# Reshaping a nanobody against a Bacillota thioredoxin

The nanobody covers a loop-rich face of this thioredoxin, where the CPYC motif leads into a helix and aromatic side chains lie among polar residues and backbone groups. Every structure, gain, loss and tie described here is a computational estimate, not a measurement.

Target: MTLKKNILNVFLVIMIEEININQLEKLIENKEDFILQISLEQCPYCLELRSIEEDLVTENSITIYEYTVKTKNDNDIDYITSILPSLQYYPSIYKFTDGKFTNELDLSEWNDLEERLINWLDKNKIN

Starting nanobody: QVQLVESGGGLVQPGRSLRLSCAASGYPYSRNYMAWYRQAPGKQRELVASIFTPDRTDYADSVKGRFTISRDNGKNTVYLQMNSLKPEDTAVYYCNVNGWPYWGQGTQVTVSS

Here is the predicted structure of the unmutated complex.
């Protein structure tokens, strides 16, 4: 099968890169600009969001770093809540600028998620 | 503020049943993973059962086939039906949301002849 997003060669796919806590700490320490997605293992809503992201076509290359919380054995939640005190549900998506949280996509509403995600990513894209 | 209130524990003989309930508040209701943990004296807290949807549940090997987790999202309540109870099920039982570090007082279950 061709790439899910092969529409006339002018569009790029979203890259989702799973990271661990050490990698996240380095992004913050290096004061990088990045998009962070927090997911929960086996979460149905996280799976739905991932499916939408995999089918999404954008004009710019976009990387989303994803940290997945595991329900049985994850001891890193204290760090995550220290850098994202607004975390209340999964999945969630955040913009970091200079290693600091600056913006969050409002996922309390699930309607029109694909359009809202495209618009949010375009507004918060990394050069 | 997240608040969790467990109930339904008690003292029962081996082979009997109990039904635990947990009322949860102080967080948005959608997209929540809910779970039951237990902790026996001197032991670490361990996961017993978890639920996202009725079709997405998981159980510790020691309770499979005996315990059933369920939830009522309209009331933000999670339940644990515990059948065929054994002395090794004796513990304080806690509910939890999303693995977050918020815990209630728990409910004591004691299985003794």

Numbering is sequential along each chain, with no antibody scheme. Substitutions are always in the binder, and each mutant is built on the incumbent, the best design so far.

## 1. S30->W, R56->N, P101->I

In the binder, S30 (CDR1) grazes target Y89, R56 (CDR2) rests on target P44, and P101 (CDR3) skims target I77 and D78. The variant shows better predicted binding and becomes the incumbent.

The pose shifts: W30 meets target Y45, I101 reaches target L87, and N56 stays on P44. Binder W100 gains target N73, while binder P28 leaves target Q88. Larger hydrophobic side chains plausibly cover this surface better, though no substitution can be credited alone.

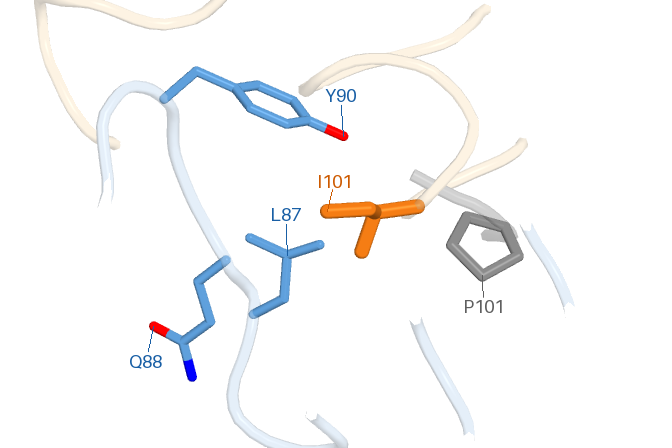
P101->I near target L87, Q88 and Y90, with the old binder laid onto the new pose (old side chain gray, new orange, target blue). In every panel, a dashed line is a polar contact in that particular model; only those that persist from model to model count as bonds in the text.

## 2. P28->I, G99->A

P28 in CDR1 now has no lasting contact, while G99 in CDR3 hydrogen-bonds through its backbone to target Y90. Introduced into the incumbent, the pair produces a predicted gain in binding, and both are carried forward.

I28 also stays clear of the target, but A99 settles against target L40. Its methyl group may fill a small hydrophobic gap, although I28 could contribute indirectly.

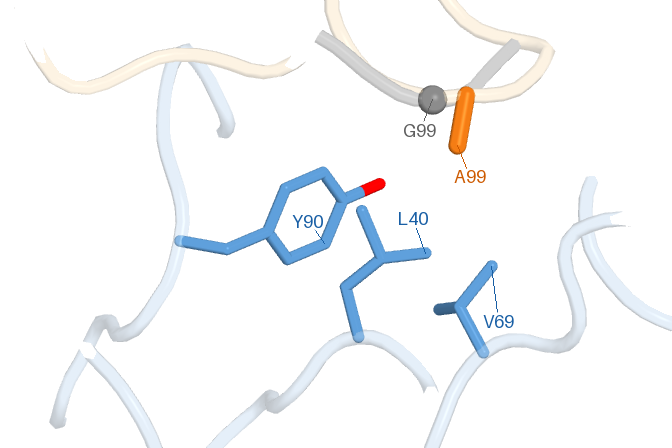
G99->A beside target L40, V69 and Y90.

## 3. N98->F, A99->P, Y102->F

All three lie in CDR3. N98 hydrogen-bonds to target Y90 and the backbone of target Q88, A99 touches target L40, and Y102 brushes Q88. Predicted affinity afterwards stands far below the incumbent's.

F98 lies against Y90 without those hydrogen bonds, P99 only grazes Y90, and F102 has no stable partner. Proline lacks an amide hydrogen and restricts the backbone, so the loop probably loses both polar anchoring and fit.

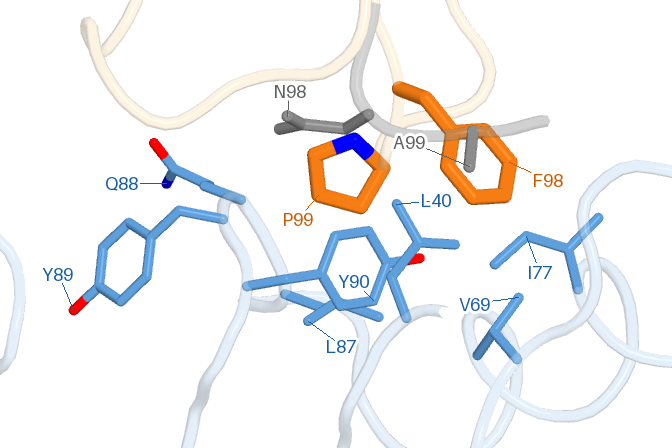
N98->F and A99->P among target L40, Q88, Y89 and Y90.

## 4. R31->L, D58->P, N98->G

R31 in CDR1 lies against target Y45 and W110 and hydrogen-bonds to the backbone of target L107. D58 in CDR2 skims target Q42, and N98 bonds to target Q88 and Y90. Set against the incumbent, this mutant is predicted to underperform badly.

No reliable pose emerges. Losing the asparagine side chain or forcing proline into CDR2 could be responsible, but the three effects cannot be separated.

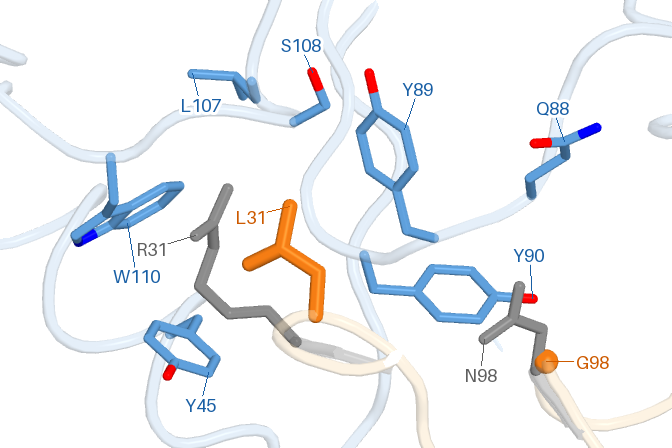
R31->L and N98->G near target Y45, Q88, Y90 and L107.

## 5. A99->S, Y102->N

A99 rests on target L40, and Y102 lightly touches target Q88. As a result of these substitutions, predicted affinity decreases.

S99 still meets L40, but N102 has no persistent contact, and binder W100 loses its hydrogen bond to the target K70 backbone. A hydroxyl may suit the leucine less well than a plain methyl, or losing the tyrosine may unsettle CDR3.

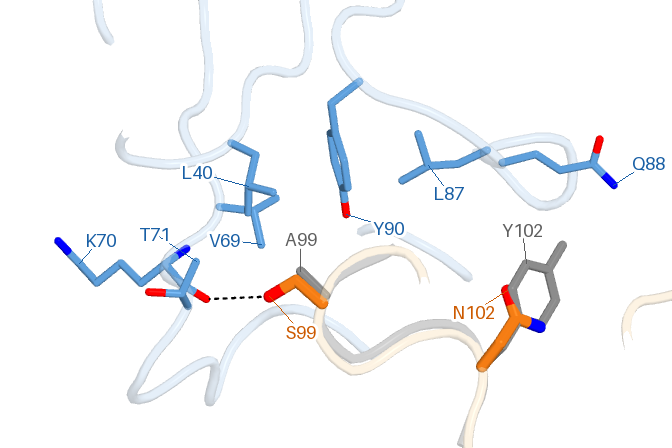
A99->S and Y102->N near target L40, K70 and Q88.

## 6. Y29->L, A99->D

Y29 in CDR1 spreads across target Q88, Y89 and S108, while A99 faces target L40. The substitutions sharply reduce modelled affinity.

The complex cannot be placed with confidence. A carboxylate beside leucine is probably costly to bury, and L29 gives up a broad aromatic face.

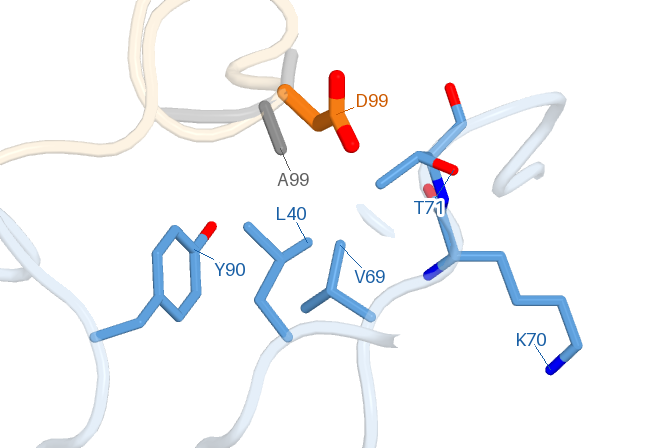
A99->D near target L40, V69 and Y90, with the variant laid onto the earlier design's pose.

## 7. R31->I, A99->V

R31 contacts target Y45, L107 and W110, and A99 contacts target L40. The variant shows much poorer predicted binding.

There is no dependable pose to inspect. Valine is hydrophobic, but its branch may crowd the space beside L40; this mutant alone cannot distinguish that from an effect at position 31.

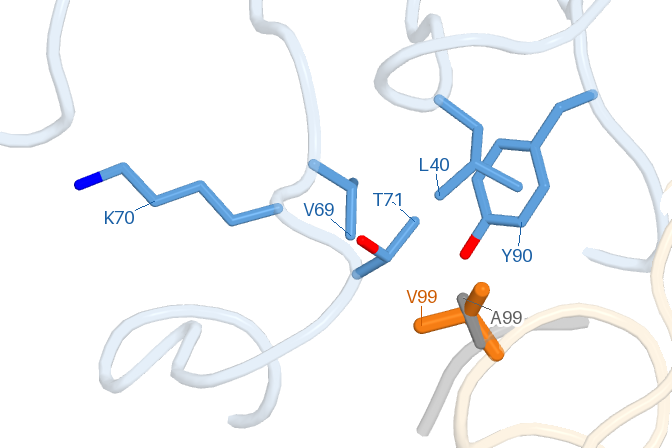
A99->V beside target L40, V69 and Y90.

## 8. R31->F, A99->L

Larger hydrophobic residues now replace R31, against target Y45 and W110, and A99, against target L40. In the incumbent, they produce a large loss in computed binding.

Again the binder's placement is uncertain. The result fits a size limit at position 99, though F31 may share the blame.

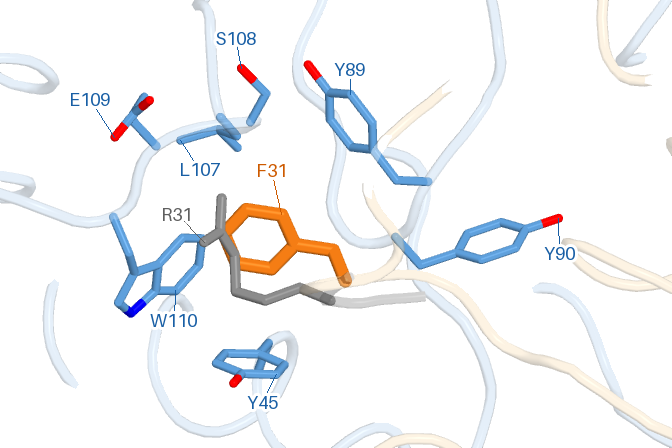
R31->F near target Y45, L107 and W110.

## 9. D58->R, N98->R

D58 sits at the fringe near target Q42, while N98 hydrogen-bonds to target Q88 and Y90. With both arginines, predicted affinity stands far below the incumbent's.

No convincing pose is found. A long, charged side chain seems unlikely to reproduce asparagine's short-range bonding, although the charge reversal at 58 may also matter.

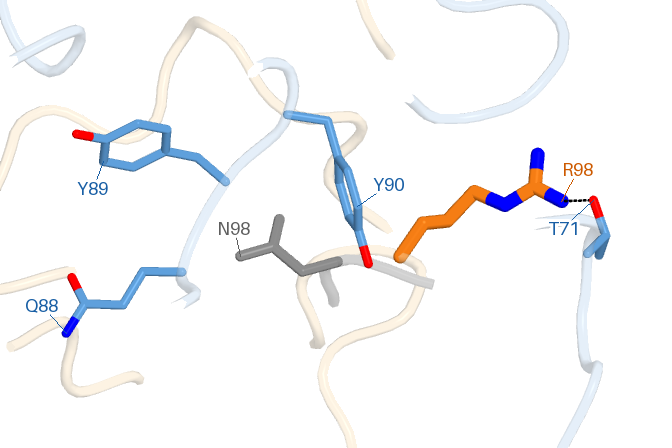
N98->R near target Q88, Y89 and Y90.

## 10. Y29->F, W30->Y

In CDR1, Y29 covers target Q88, Y89 and S108, and W30 leans on target Y45. This pair roughly matches the incumbent in predicted binding and is not carried forward.

F29 keeps the same partners, suggesting that the hydroxyl is dispensable. Y30 only brushes target S108 and W110, while binder W100 picks up target D74, perhaps in compensation.

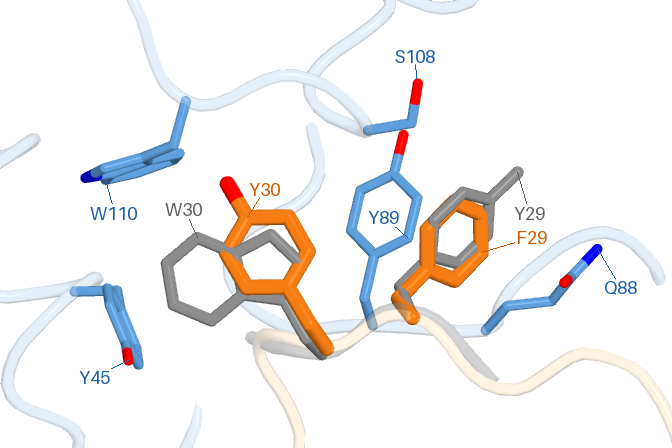
Y29->F and W30->Y near target Y45, Q88, Y89 and W110.

## 11. R31->I, D55->G

R31 touches target Y45 and W110 and bonds to the target L107 backbone, whereas D55 in CDR2 has no regular partner. As a result of the pair, predicted affinity increases, and this mutant becomes the incumbent.

I31 makes no lasting contact, and G55 just skims target P44. Binder W30, however, gains target Y89, P91 and L107, outweighing, it seems, contacts lost by binder Y29, F52 and N56. Removing the arginine may make room for the indole, and glycine may relax CDR2. Since I31 is tolerated here, V99 becomes the likelier culprit in mutant 7.

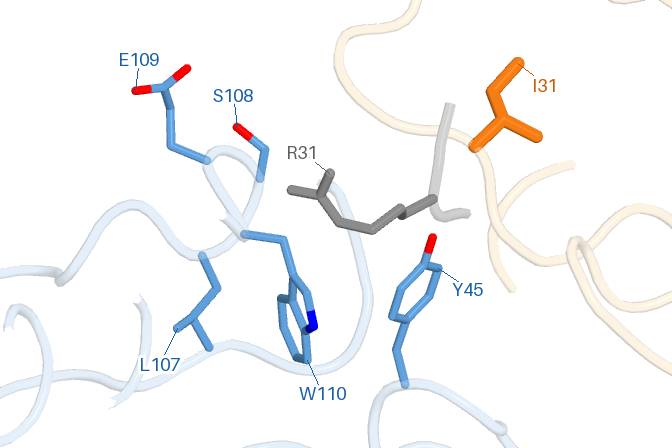
R31->I near target Y45, L107 and W110.

## 12. W30->F, Y33->K

W30 now nestles among target Y45, Y89, P91, L107, S108 and W110. Y33, also in CDR1, lies on target L40 and T71. The substitutions greatly reduce predicted affinity.

No trustworthy pose remains. Phenylalanine may underfill the indole's site, while lysine brings charge to where an aromatic ring met leucine.

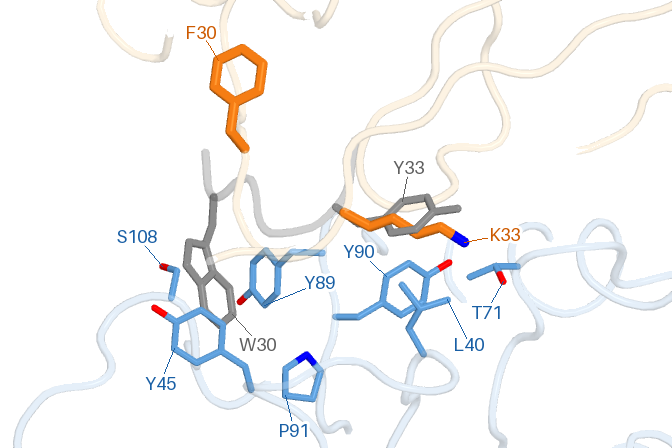
W30->F and Y33->K near target L40, Y45, T71 and Y89, with the variant laid onto the earlier design's pose.

## 13. Y33->W, T53->A

Y33 contacts target L40 and T71, and T53 in CDR2 grazes target Y45. The variant shows far poorer modelled binding.

Both new residues keep their predecessors' partners, while framework L47 of the binder loses target K72. Tryptophan may wedge the surfaces apart, but the contacts do not explain so large a drop.

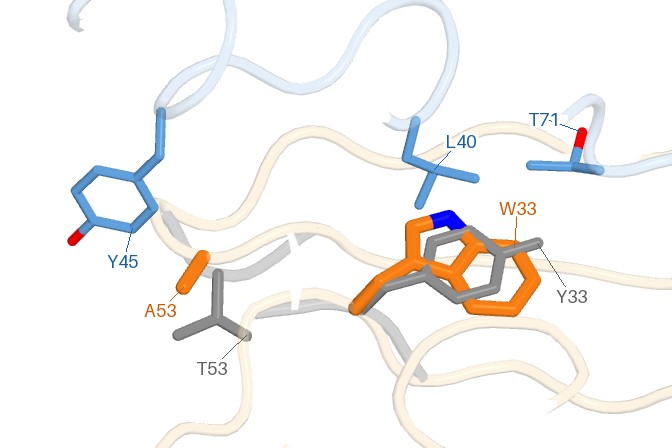
Y33->W and T53->A beside target L40, Y45 and T71.

## 14. F52->A, T53->M, I101->V

F52 in CDR2 covers target L40, Q42, C43 and P44, and T53 brushes target Y45. I101 lies along target L87, Q88 and Y90. Introduced into the incumbent, the set produces a steep predicted loss in binding.

The model offers no secure pose. Removing the phenyl ring and shortening I101 probably strips hydrophobic cover from separate patches, with M53's part unknown.

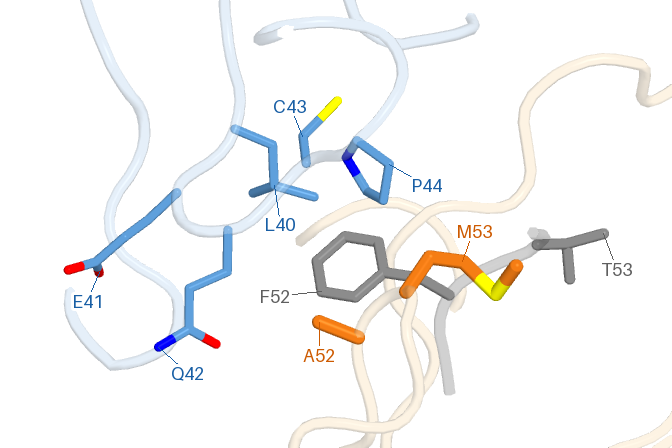
F52->A and T53->M near target L40, Q42, C43 and P44.

## 15. N32->F, I101->L

N32 in CDR1 touches target Y45 and hydrogen-bonds to the target Y90 backbone, while I101 meets target L87, Q88 and Y90. Computed affinity afterwards stands far below the incumbent's.

L101 keeps those partners. F32 reaches target C43, Y45, Y89 and Y90 but cannot make the side-chain hydrogen bond. Binder W30 loses target P91 and L107, and binder P54 loses Y45, suggesting that the new ring displaces its neighbours.

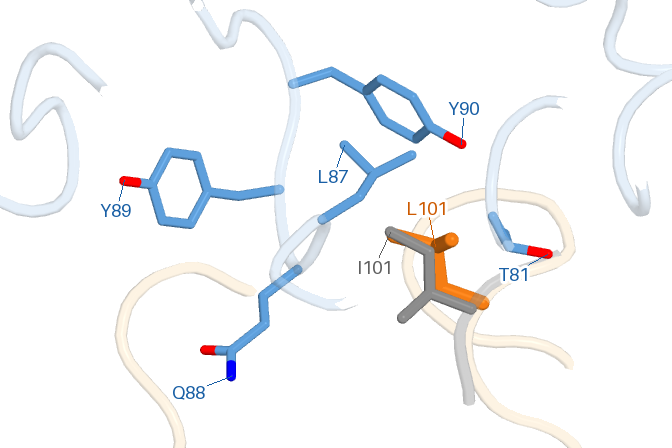
I101->L beside target L87, Q88 and Y90.

## 16. T53->H, N98->V

T53 skims target Y45, while N98 touches target Y89 and bonds to the target Q88 backbone. Against the incumbent, this pair is predicted to underperform by a wide margin.

H53 grazes target P44 and Y45. V98 contacts target Q88, Y89 and Y90 without the hydrogen bond. Binder I101 gains target I77, but W30 and P54 lose the same partners as in mutant 15. Nonpolar contact apparently cannot replace the polar anchor, though H53 may also interfere.

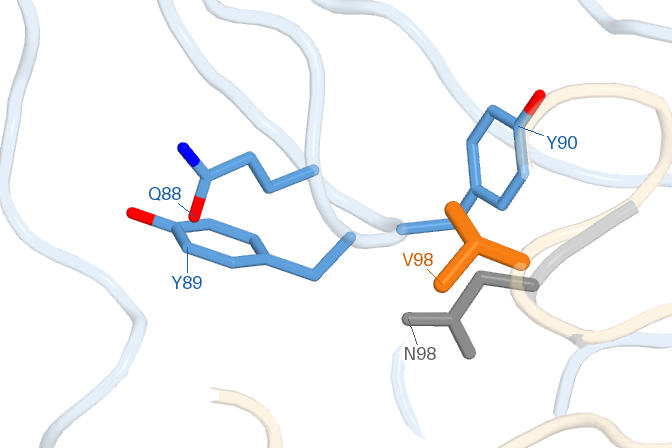
N98->V beside target Q88, Y89 and Y90.

## What this target wants

The best design is mutant 11, which carries P28->I, S30->W, R31->I, D55->G, R56->N, G99->A and P101->I. Its predicted binding is far better than the starting nanobody's, with a confidently modelled interface.

Final nanobody: QVQLVESGGGLVQPGRSLRLSCAASGYIYWINYMAWYRQAPGKQRELVASIFTPGNTDYADSVKGRFTISRDNGKNTVYLQMNSLKPEDTAVYYCNVNAWIYWGQGTQVTVSS

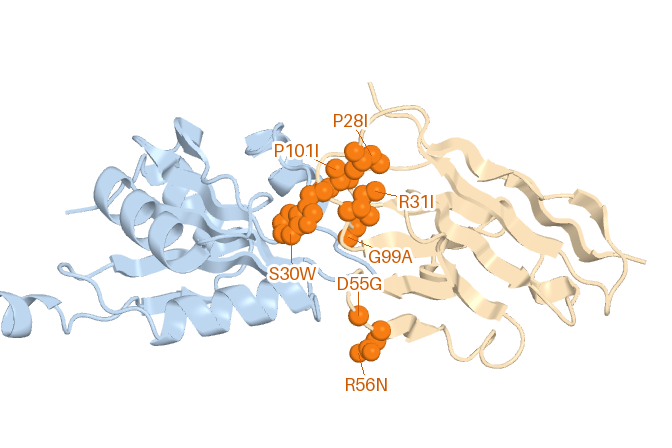
The final complex, with the target pale blue, the binder pale orange and side chains that differ from the start as orange spheres.

The predictions favor aromatic cover over the target's hydrophobic patches: binder W30 among target Y45, Y89, P91 and W110, binder F52 over target L40 to P44, and binder Y33 on target L40 and T71. In CDR3, they favor a small, nonpolar A99 against target L40, an aliphatic I101 along target L87 and Y90, and W100 beside target K72, N73 and I77.

They also favor hydrogen bonds to the target backbone, from binder N32 to Y90, N98 to Q88, W100 to K70 and framework Y37 to T71. Arginine at binder position 31 is dispensable.

Every substitution was tested in combination, so individual preferences remain inferences. On that basis, the predictions argue against bulk, polarity or proline at binder position 99, replacing the asparagines at 32 and 98, and stripping the rings from 33 and 52.